User: The target is the N-acetyltransferase GCN5 from Bacillota.

Target sequence: MIGGYERSKGEIRKLKIEDFKKCASIWDMEKQNKLAEKFYRELQTGNRETFVYVEGDTYIAEGSIVFNMQDPDYTIDNQRVYCSRLIVKDTYRHRGIGSAMIDFLVDYSQRLGYKEMSIGVDLDNVIARNLYKKKGFTHVLFQGKDEQGVYAKLLKKLSD

Starting minibinder sequence: MARLTKDQLIDRLQELRRQIRAAMRAAGVDHRDFFPWEGYRSEGLNGINLAYEDLYDEVEAQAAANGSPAIRRLLRLLRRRRRLRERLAAA

Computed backbone of the complex, before any changes:
């Protein structure tokens, strides 16, 4: 009976701040200690909420929303939230986890009452651009260049 | 030292980014350890510049412990990036 056992599957859940160091299975937090300190402080202040995809005890992917990026293209109080830190562990890529993380963050932000979500993307990242387009991030708030390259700030309208 | 515009400094920093990526490969420093989100731009310039500072600290420590030519070249490129960033901020 093929359906006679429950399929073990991952789940997406909110990262509790006491579990922050478990994200070390996803990215090298020791080598990236300044970034880790920044994110930890943002979790402490409530400016960042991080969600993780977990299978068993293994943290496999993360994604965050940021409420104030100090950039009105990315965030507007109570109206626009920023999608940040979408990372999937290399050995788990190509299983639709990144897509599931975006869907979760969109749904979560809608339930919080937000009307818009923003994301940034390098123009040479064809894979990410195609994914974001499929997810409805189709309005260009800004396009320009900086020291990292040519990029766009994209917007998705939520629940309209 | 030529009088560079902001756009010319940005172009030089973009070229330097490519050189640093190649130098990391040559030195055996895994790019993904410092830029796992590269190409998604999900953190903005503040986060990216913090990642470069973390990279700088790692490479500086390796140069002090084992100054291979590849590590020393990578460190020189990172120092140049820091100087060009300072010029861009002042421009």
């Amino acid at each position: 009976m093929i359906g006679g056992y429950e399929r073990s599957k991952g789940e997406i859940r909110k990262l509790k701040i006491e579990d922050f160091k478990k994200c070390a299975s996803i990215w090298d937090m020791e080598k990236q200690n300044k970034l880790a300190e920044k994110f930890y402080r943002e979790l402490q202040t409530g400016n960042r909420e991080t969600f993780v995809y977990v299978e068993g005890d293994t943290y496999i992917a993360e994604g965050s929303i940021v409420f104030n990026m100090q950039d009105p293209d990315y965030t507007i109080d109570n109206q626009r939230v920023y999608c940040s830190r979408l990372i999937v562990k290399d050995t788990y890529r190509h299983r639709g986890i990144g897509s599931a993380m975006i869907d979760f963050l969109v749904d979560y932000s809608q339930r919080l009452g937000y009307k818009e979500m923003s994301i940034g993307v390098d123009l040479d990242n064809v894979i990410a651009r195609n994914l974001y387009k499929k997810k409805g991030f189709t309005h260009v708030l800004f396009q320009g260049k900086d020291e990292q390259g040519v990029y766009a700030k994209l917007l998705k309208k939520l629940s309209d | 030292m030529a009088r560079l515009t902001k756009d010319q400094l940005i172009d030089r920093l973009q070229e330097l980014r490519r050189q640093i990526r190649a130098a990391m490969r040559a030195a055996g420093v895994d790019h993904r350890d410092f830029f796992p989100w590269e190409g998604y731009r999900s953190e903005g310039l503040n986060g990216i510049n913090l990642a470069y500072e973390d990279l700088y600290d790692e490479v500086e420590a390796q140069a002090a412990a084992n100054g291979s030519p590849a590590i020393r070249r990578l460190l020189r490129l990172l120092r140049r990036r820091r100087r060009l960033r300072e010029r861009l901020a002042a421009a």

All structures and binding effects here are computed, not measured. What does the binder candidate Q14K+R32V+G39I do?

Advisor: It is expected to reduce affinity, so the starting design stays. Binder Q14 hydrogen-bonds to the backbone of target D146, which lysine fails to do, and R32V removes a salt bridge to target D90. G39I trades a backbone hydrogen bond to target N125 for packing against target L35. The lost polar contacts probably outweigh that packing.

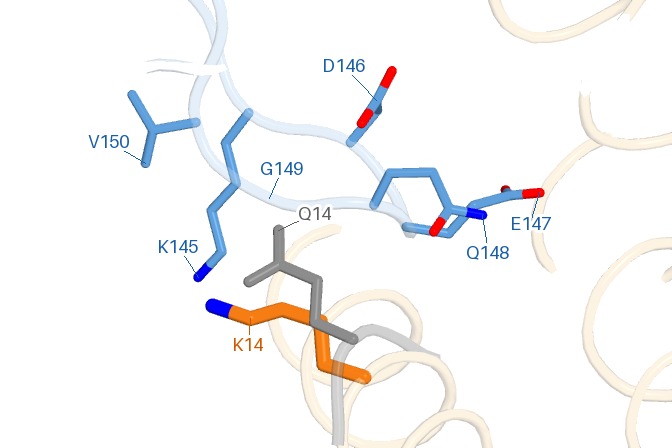
Q14K is shown beside target K145 through V150, with the old side chain gray, the new one orange and target residues blue. Throughout, dashed lines are the polar contacts of just the one model drawn; a bond that most other predictions lack is treated as absent in the text.

User: What about Q14I+R17N+D54N?

Advisor: The predicted effect is neutral, and the candidate is not adopted. Binder I14 loses the bond to target D146, while N17 shifts a hydrogen bond from the target's Q148 backbone to that of E147. Binder N54 gives up the salt bridge to target K34 but still bonds to its backbone. New hydrogen bonds to target Q32 may compensate.

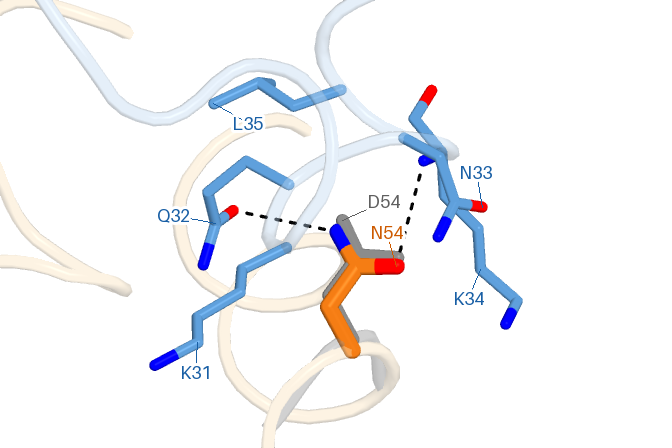
D54N is shown with target K31 through L35.

User: How does D33E+S42I fare?

Advisor: It is predicted to be harmless but no improvement, so the starting design remains. Binder E33 keeps the negative charge and the salt bridge to target K31. S42I loses hydrogen bonds to target Y82 and R85, which suggests these loop contacts are dispensable here.

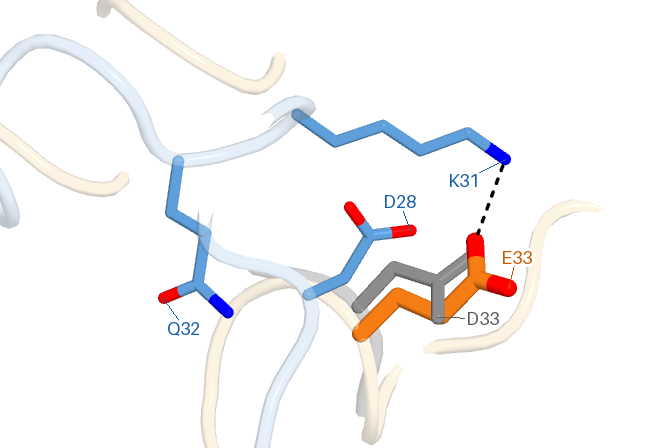
D33E appears beside target D28, K31 and Q32.

User: And R41K+E53W?

Advisor: This is expected to be a weaker binder and is dropped. In the binder's loop, K41 keeps the salt bridges to target D122 and D146 but loses contact with Q148. Binder W53 rests against target K34, as glutamate does. Arginine's broad, flat tip may fit better, or an acid may better suit the target lysine.

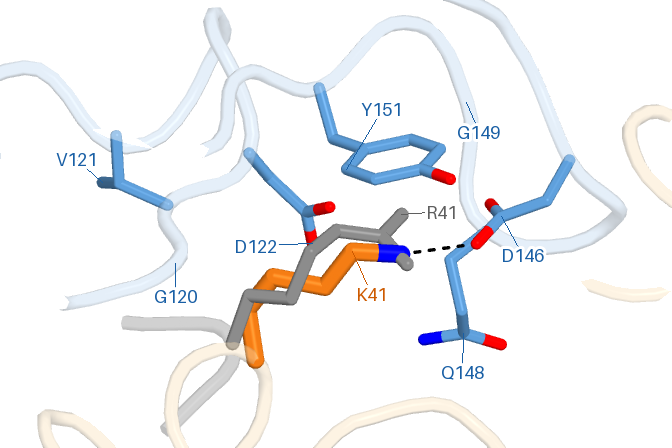
R41K is shown among target residues including D122, D146, Q148 and Y151.

User: What happens with W37Q+G47V+D54L?

Advisor: The predicted effect is negative, so nothing carries forward. Binder D54 hydrogen-bonds to target N33 and the backbone of K34 and L35, and pairs with the charge of K34. Leucine can do neither. W37Q exchanges packing on target L35 and R85 for contacts with I87 and V88. Binder V47 gains packing on target L35, apparently too little to compensate.

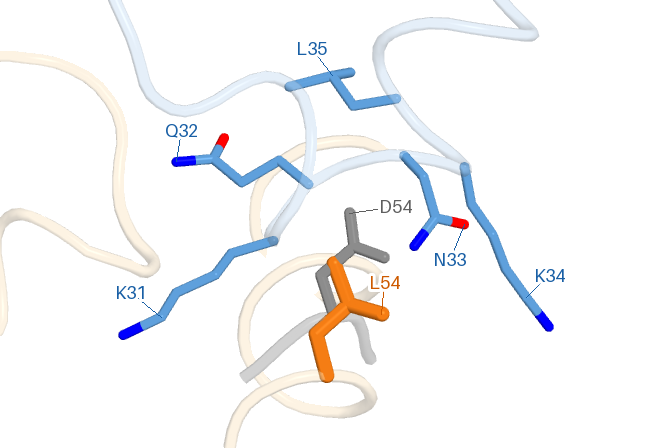
D54L appears with target K31 through L35.

User: What does F34Y+P36D+E43D do?

Advisor: It is expected to enhance affinity and becomes the best design so far. Binder D36 gives up proline's packing on target W27 but gains a salt bridge to target R85 and a hydrogen bond to Q32. Binder Y34 still lies against target K31, and D43 preserves the salt bridges to target K38 and R48. The new polar contacts could explain the gain, though they fade in later models and no substitution is tested alone.

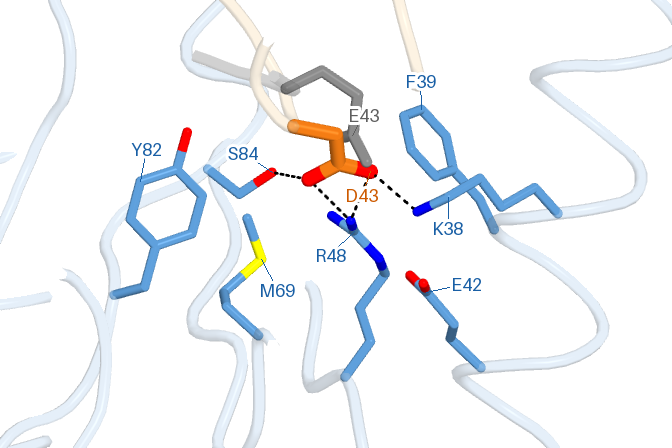
E43D is shown among target residues including K38, R48, Y82 and S84.

User: Building on that, what about E15A+N46E+R85Y?

Advisor: This is computed to be favorable, and all three substitutions are kept. Binder E46 settles against target K38, where a negative charge should be welcome. Position 15 has no lasting target contact either way, and binder R85Y loses a salt bridge to target E147. In the loop, binder D43 gains contacts with target Y82, and Y40 with target I87, so the benefit may be partly indirect.

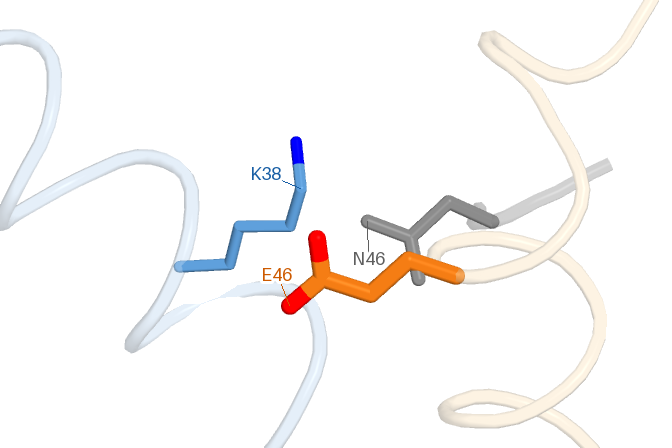
N46E appears beside target K38.

User: How about R17K+W37Y+E46D?

Advisor: It is predicted to be harmful and is set aside. Binder Y37 loses tryptophan's packing against target L35 and R85, and the shorter D46 scarcely reaches target K38. Binder K17 gains a hydrogen bond to the backbone of target Q148, but the lost bulk and reach seem to matter more.

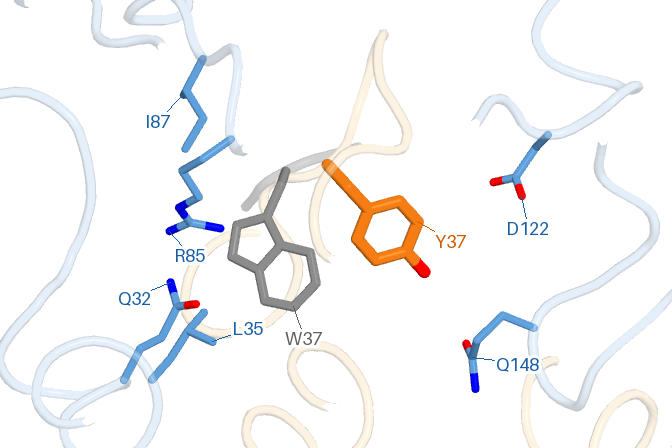
W37Y is shown with target residues including L35, R85 and Q148.

User: What is predicted for D33K+R41M+D43L?

Advisor: It is expected to be a far weaker binder and is discarded. Binder M41 loses the salt bridges to target D122 and D146 and moves to target R85 and L86. Binder L43 loses the links to target R48, Y82 and S84, touching L35 instead, while K33 forfeits a salt bridge to target K31. Stripping the loop of its complementary charges is a likely cause.

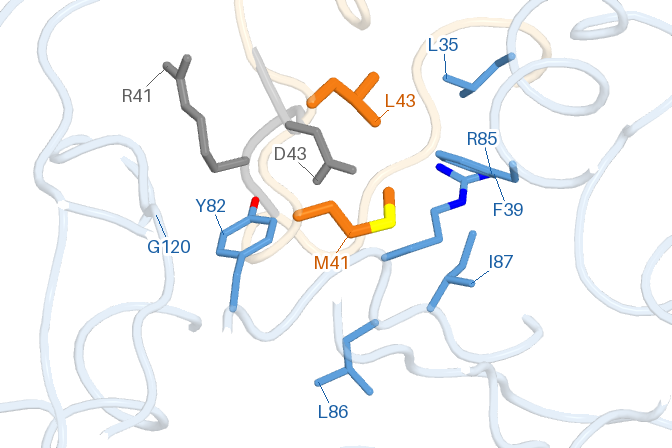
R41M+D43L is shown with target residues including L35, Y82, R85 and L86.

User: And L13K+R41M+D43A?

Advisor: This is computed to be unfavorable and is not kept. Here binder M41 stays against target G120, V121 and Y151, but without salt bridges, and A43 only grazes target Y82. Binder K13 bonds to the backbone of target E147, and new salt bridges form elsewhere. These may soften the loss, but filling arginine's space does not appear to be enough.

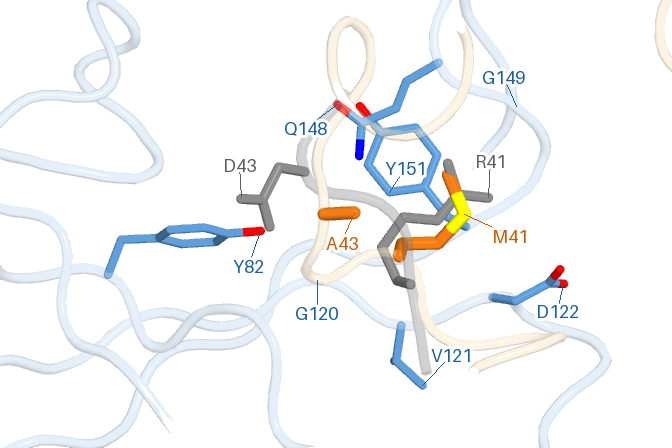
R41M+D43A appears among target residues including Y82, D122 and Y151.

User: What does L45P+A51Q do?

Advisor: The predicted effect is positive, making this the best design so far. In the binder's third helix, Q51 reaches target L35, which alanine does not. Position 45 has no stable target contact before or after, although proline might stiffen the start of that helix. Binder D43 also picks up target M69. Either substitution could be responsible.

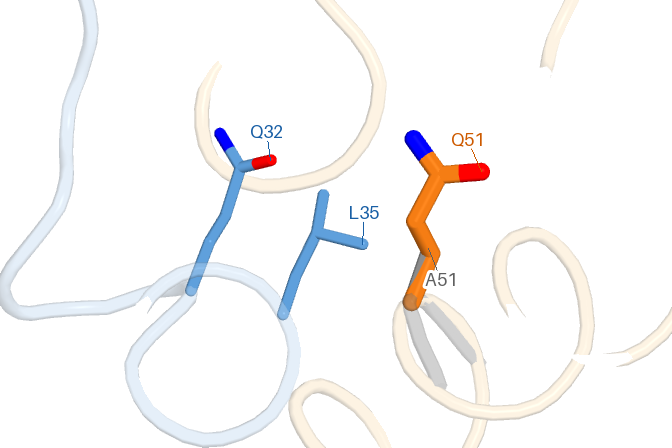
A51Q is shown beside target Q32 and L35.

User: How does Q14E+S42Q+D54E compare?

Advisor: It is expected to reduce affinity sharply and is dropped. Binder E14 swaps the hydrogen bond to the target's D146 backbone for a salt bridge to K145, and S42Q loses a backbone hydrogen bond to target Q148. Binder E54 retains aspartate's contacts. These changes do not readily explain so large a loss.

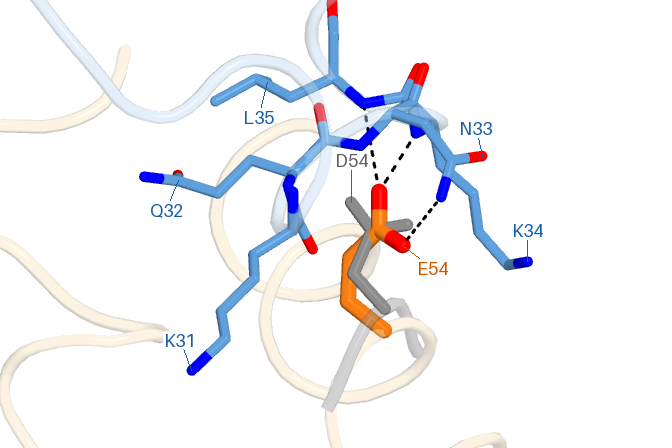
D54E appears alongside target K31 through L35.

User: What about D7W+D54S?

Advisor: Predicted affinity is about unchanged, so the best design so far stands. Binder W7 lies against target K145, as aspartate does. Binder S54 covers less of the target but still hydrogen-bonds to its N33 and the K34 backbone. A small polar residue may suffice there, perhaps helped by a new bond from binder Q51 to target Q32.

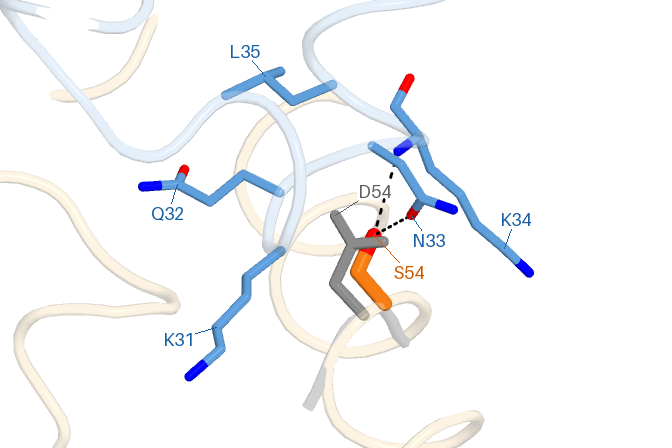
D54S is shown next to target K31 through L35.

User: And Y40T+P45S?

Advisor: This is predicted to be very harmful and is not adopted. No reliable bound arrangement emerges, so the new contacts are unknown. Threonine may be too small to replace binder Y40 against target L86 and I87, and serine may loosen the backbone at binder position 45.

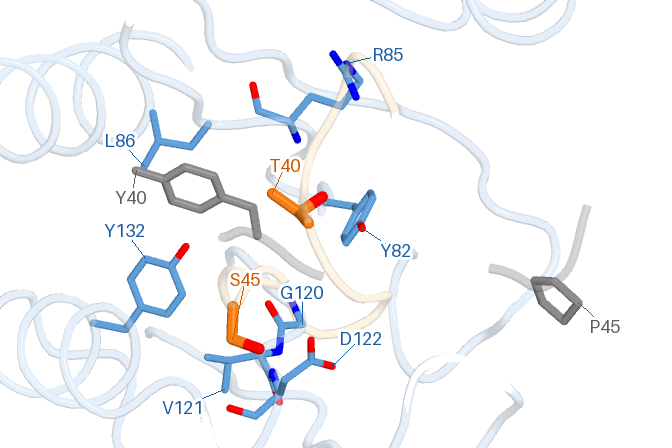
Y40T+P45S is laid onto the earlier design's pose, with target residues including Y82, R85 and L86.

User: What happens with D36Y+R41F?

Advisor: The predicted effect is strongly negative, and the candidate is discarded. Binder F41 still touches target G120 and Y151 but cannot form salt bridges with D122 and D146. Binder Y36 gains packing on target W27 and I87, whereas D36 only brushes target Q32. Losing arginine's charge is the likelier cause.

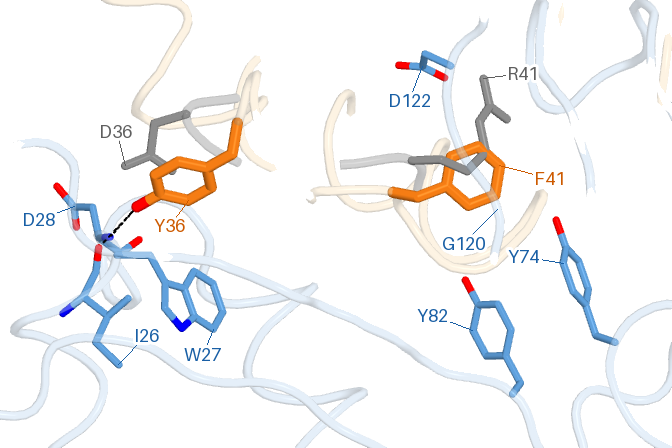
D36Y+R41F is shown with target residues including W27, G120 and D122.

User: How about Q51D+E53D?

Advisor: It is computed to be highly unfavorable and is not kept. The binder cannot be placed on the target with confidence, so any explanation is tentative. Binder Q51 and E53 rest on target L35 and K34, respectively. Aspartates have less reach and tend to destabilize helices.

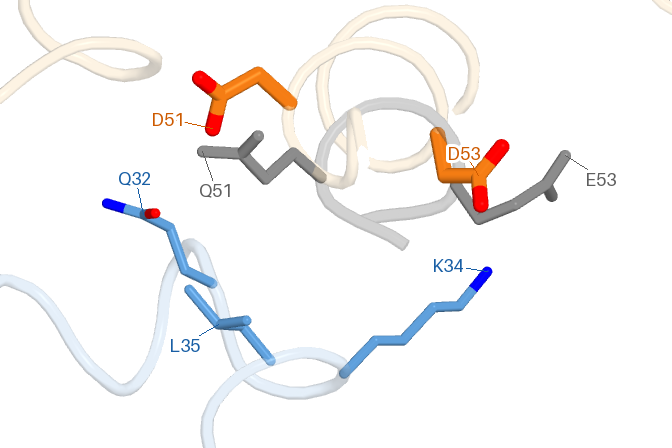
Q51D+E53D appears with target Q32, K34 and L35.

User: Which design is best overall, and what does this target want?

Advisor: The best carries E15A+F34Y+P36D+E43D+L45P+N46E+A51Q+R85Y. It is expected to be a much stronger binder than the start, and its interface is modelled with confidence.

Final sequence: MARLTKDQLIDRLQALRRQIRAAMRAAGVDHRDYFDWEGYRSDGPEGINLQYEDLYDEVEAQAAANGSPAIRRLLRLLRRRRRLYERLAAA

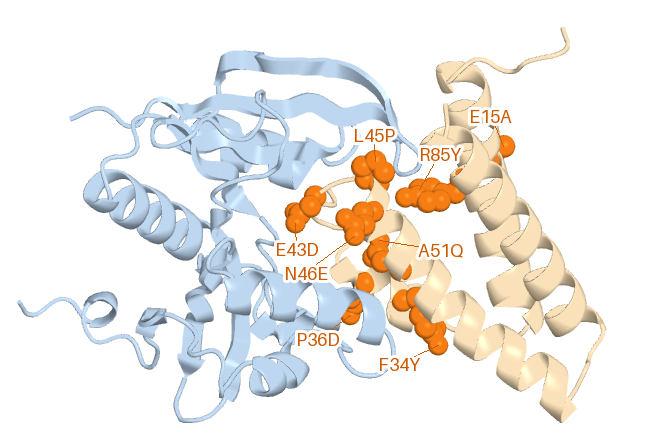
The final complex shows the target in pale blue and the binder in pale orange, with side chains that differ from the start as orange spheres.

The predictions favor a binder loop that matches the target's charges. That means arginine at position 41 for target D122 and D146, an acid at 43 for target R48, Y82 and S84, and probably a large aromatic at 40 against target L86 and I87.

In the binder's third helix, they favor side chains with reach: E46 for target K38, Q51 for target L35 and E53 for target K34. Proline is accommodated at 45, and position 54 suits a compact hydrogen-bonding residue, such as aspartate, asparagine or serine, facing the target backbone around K34. In the first helix, binder Q14 bonds to the backbone of target D146, although one candidate loses this without a net cost.

The predictions disfavor replacing binder R41, even with lysine, making 43 or 54 nonpolar, shrinking W37 or Y40, and placing aspartate at 46, 51 or 53. Because every candidate combines substitutions, each of these preferences remains an inference.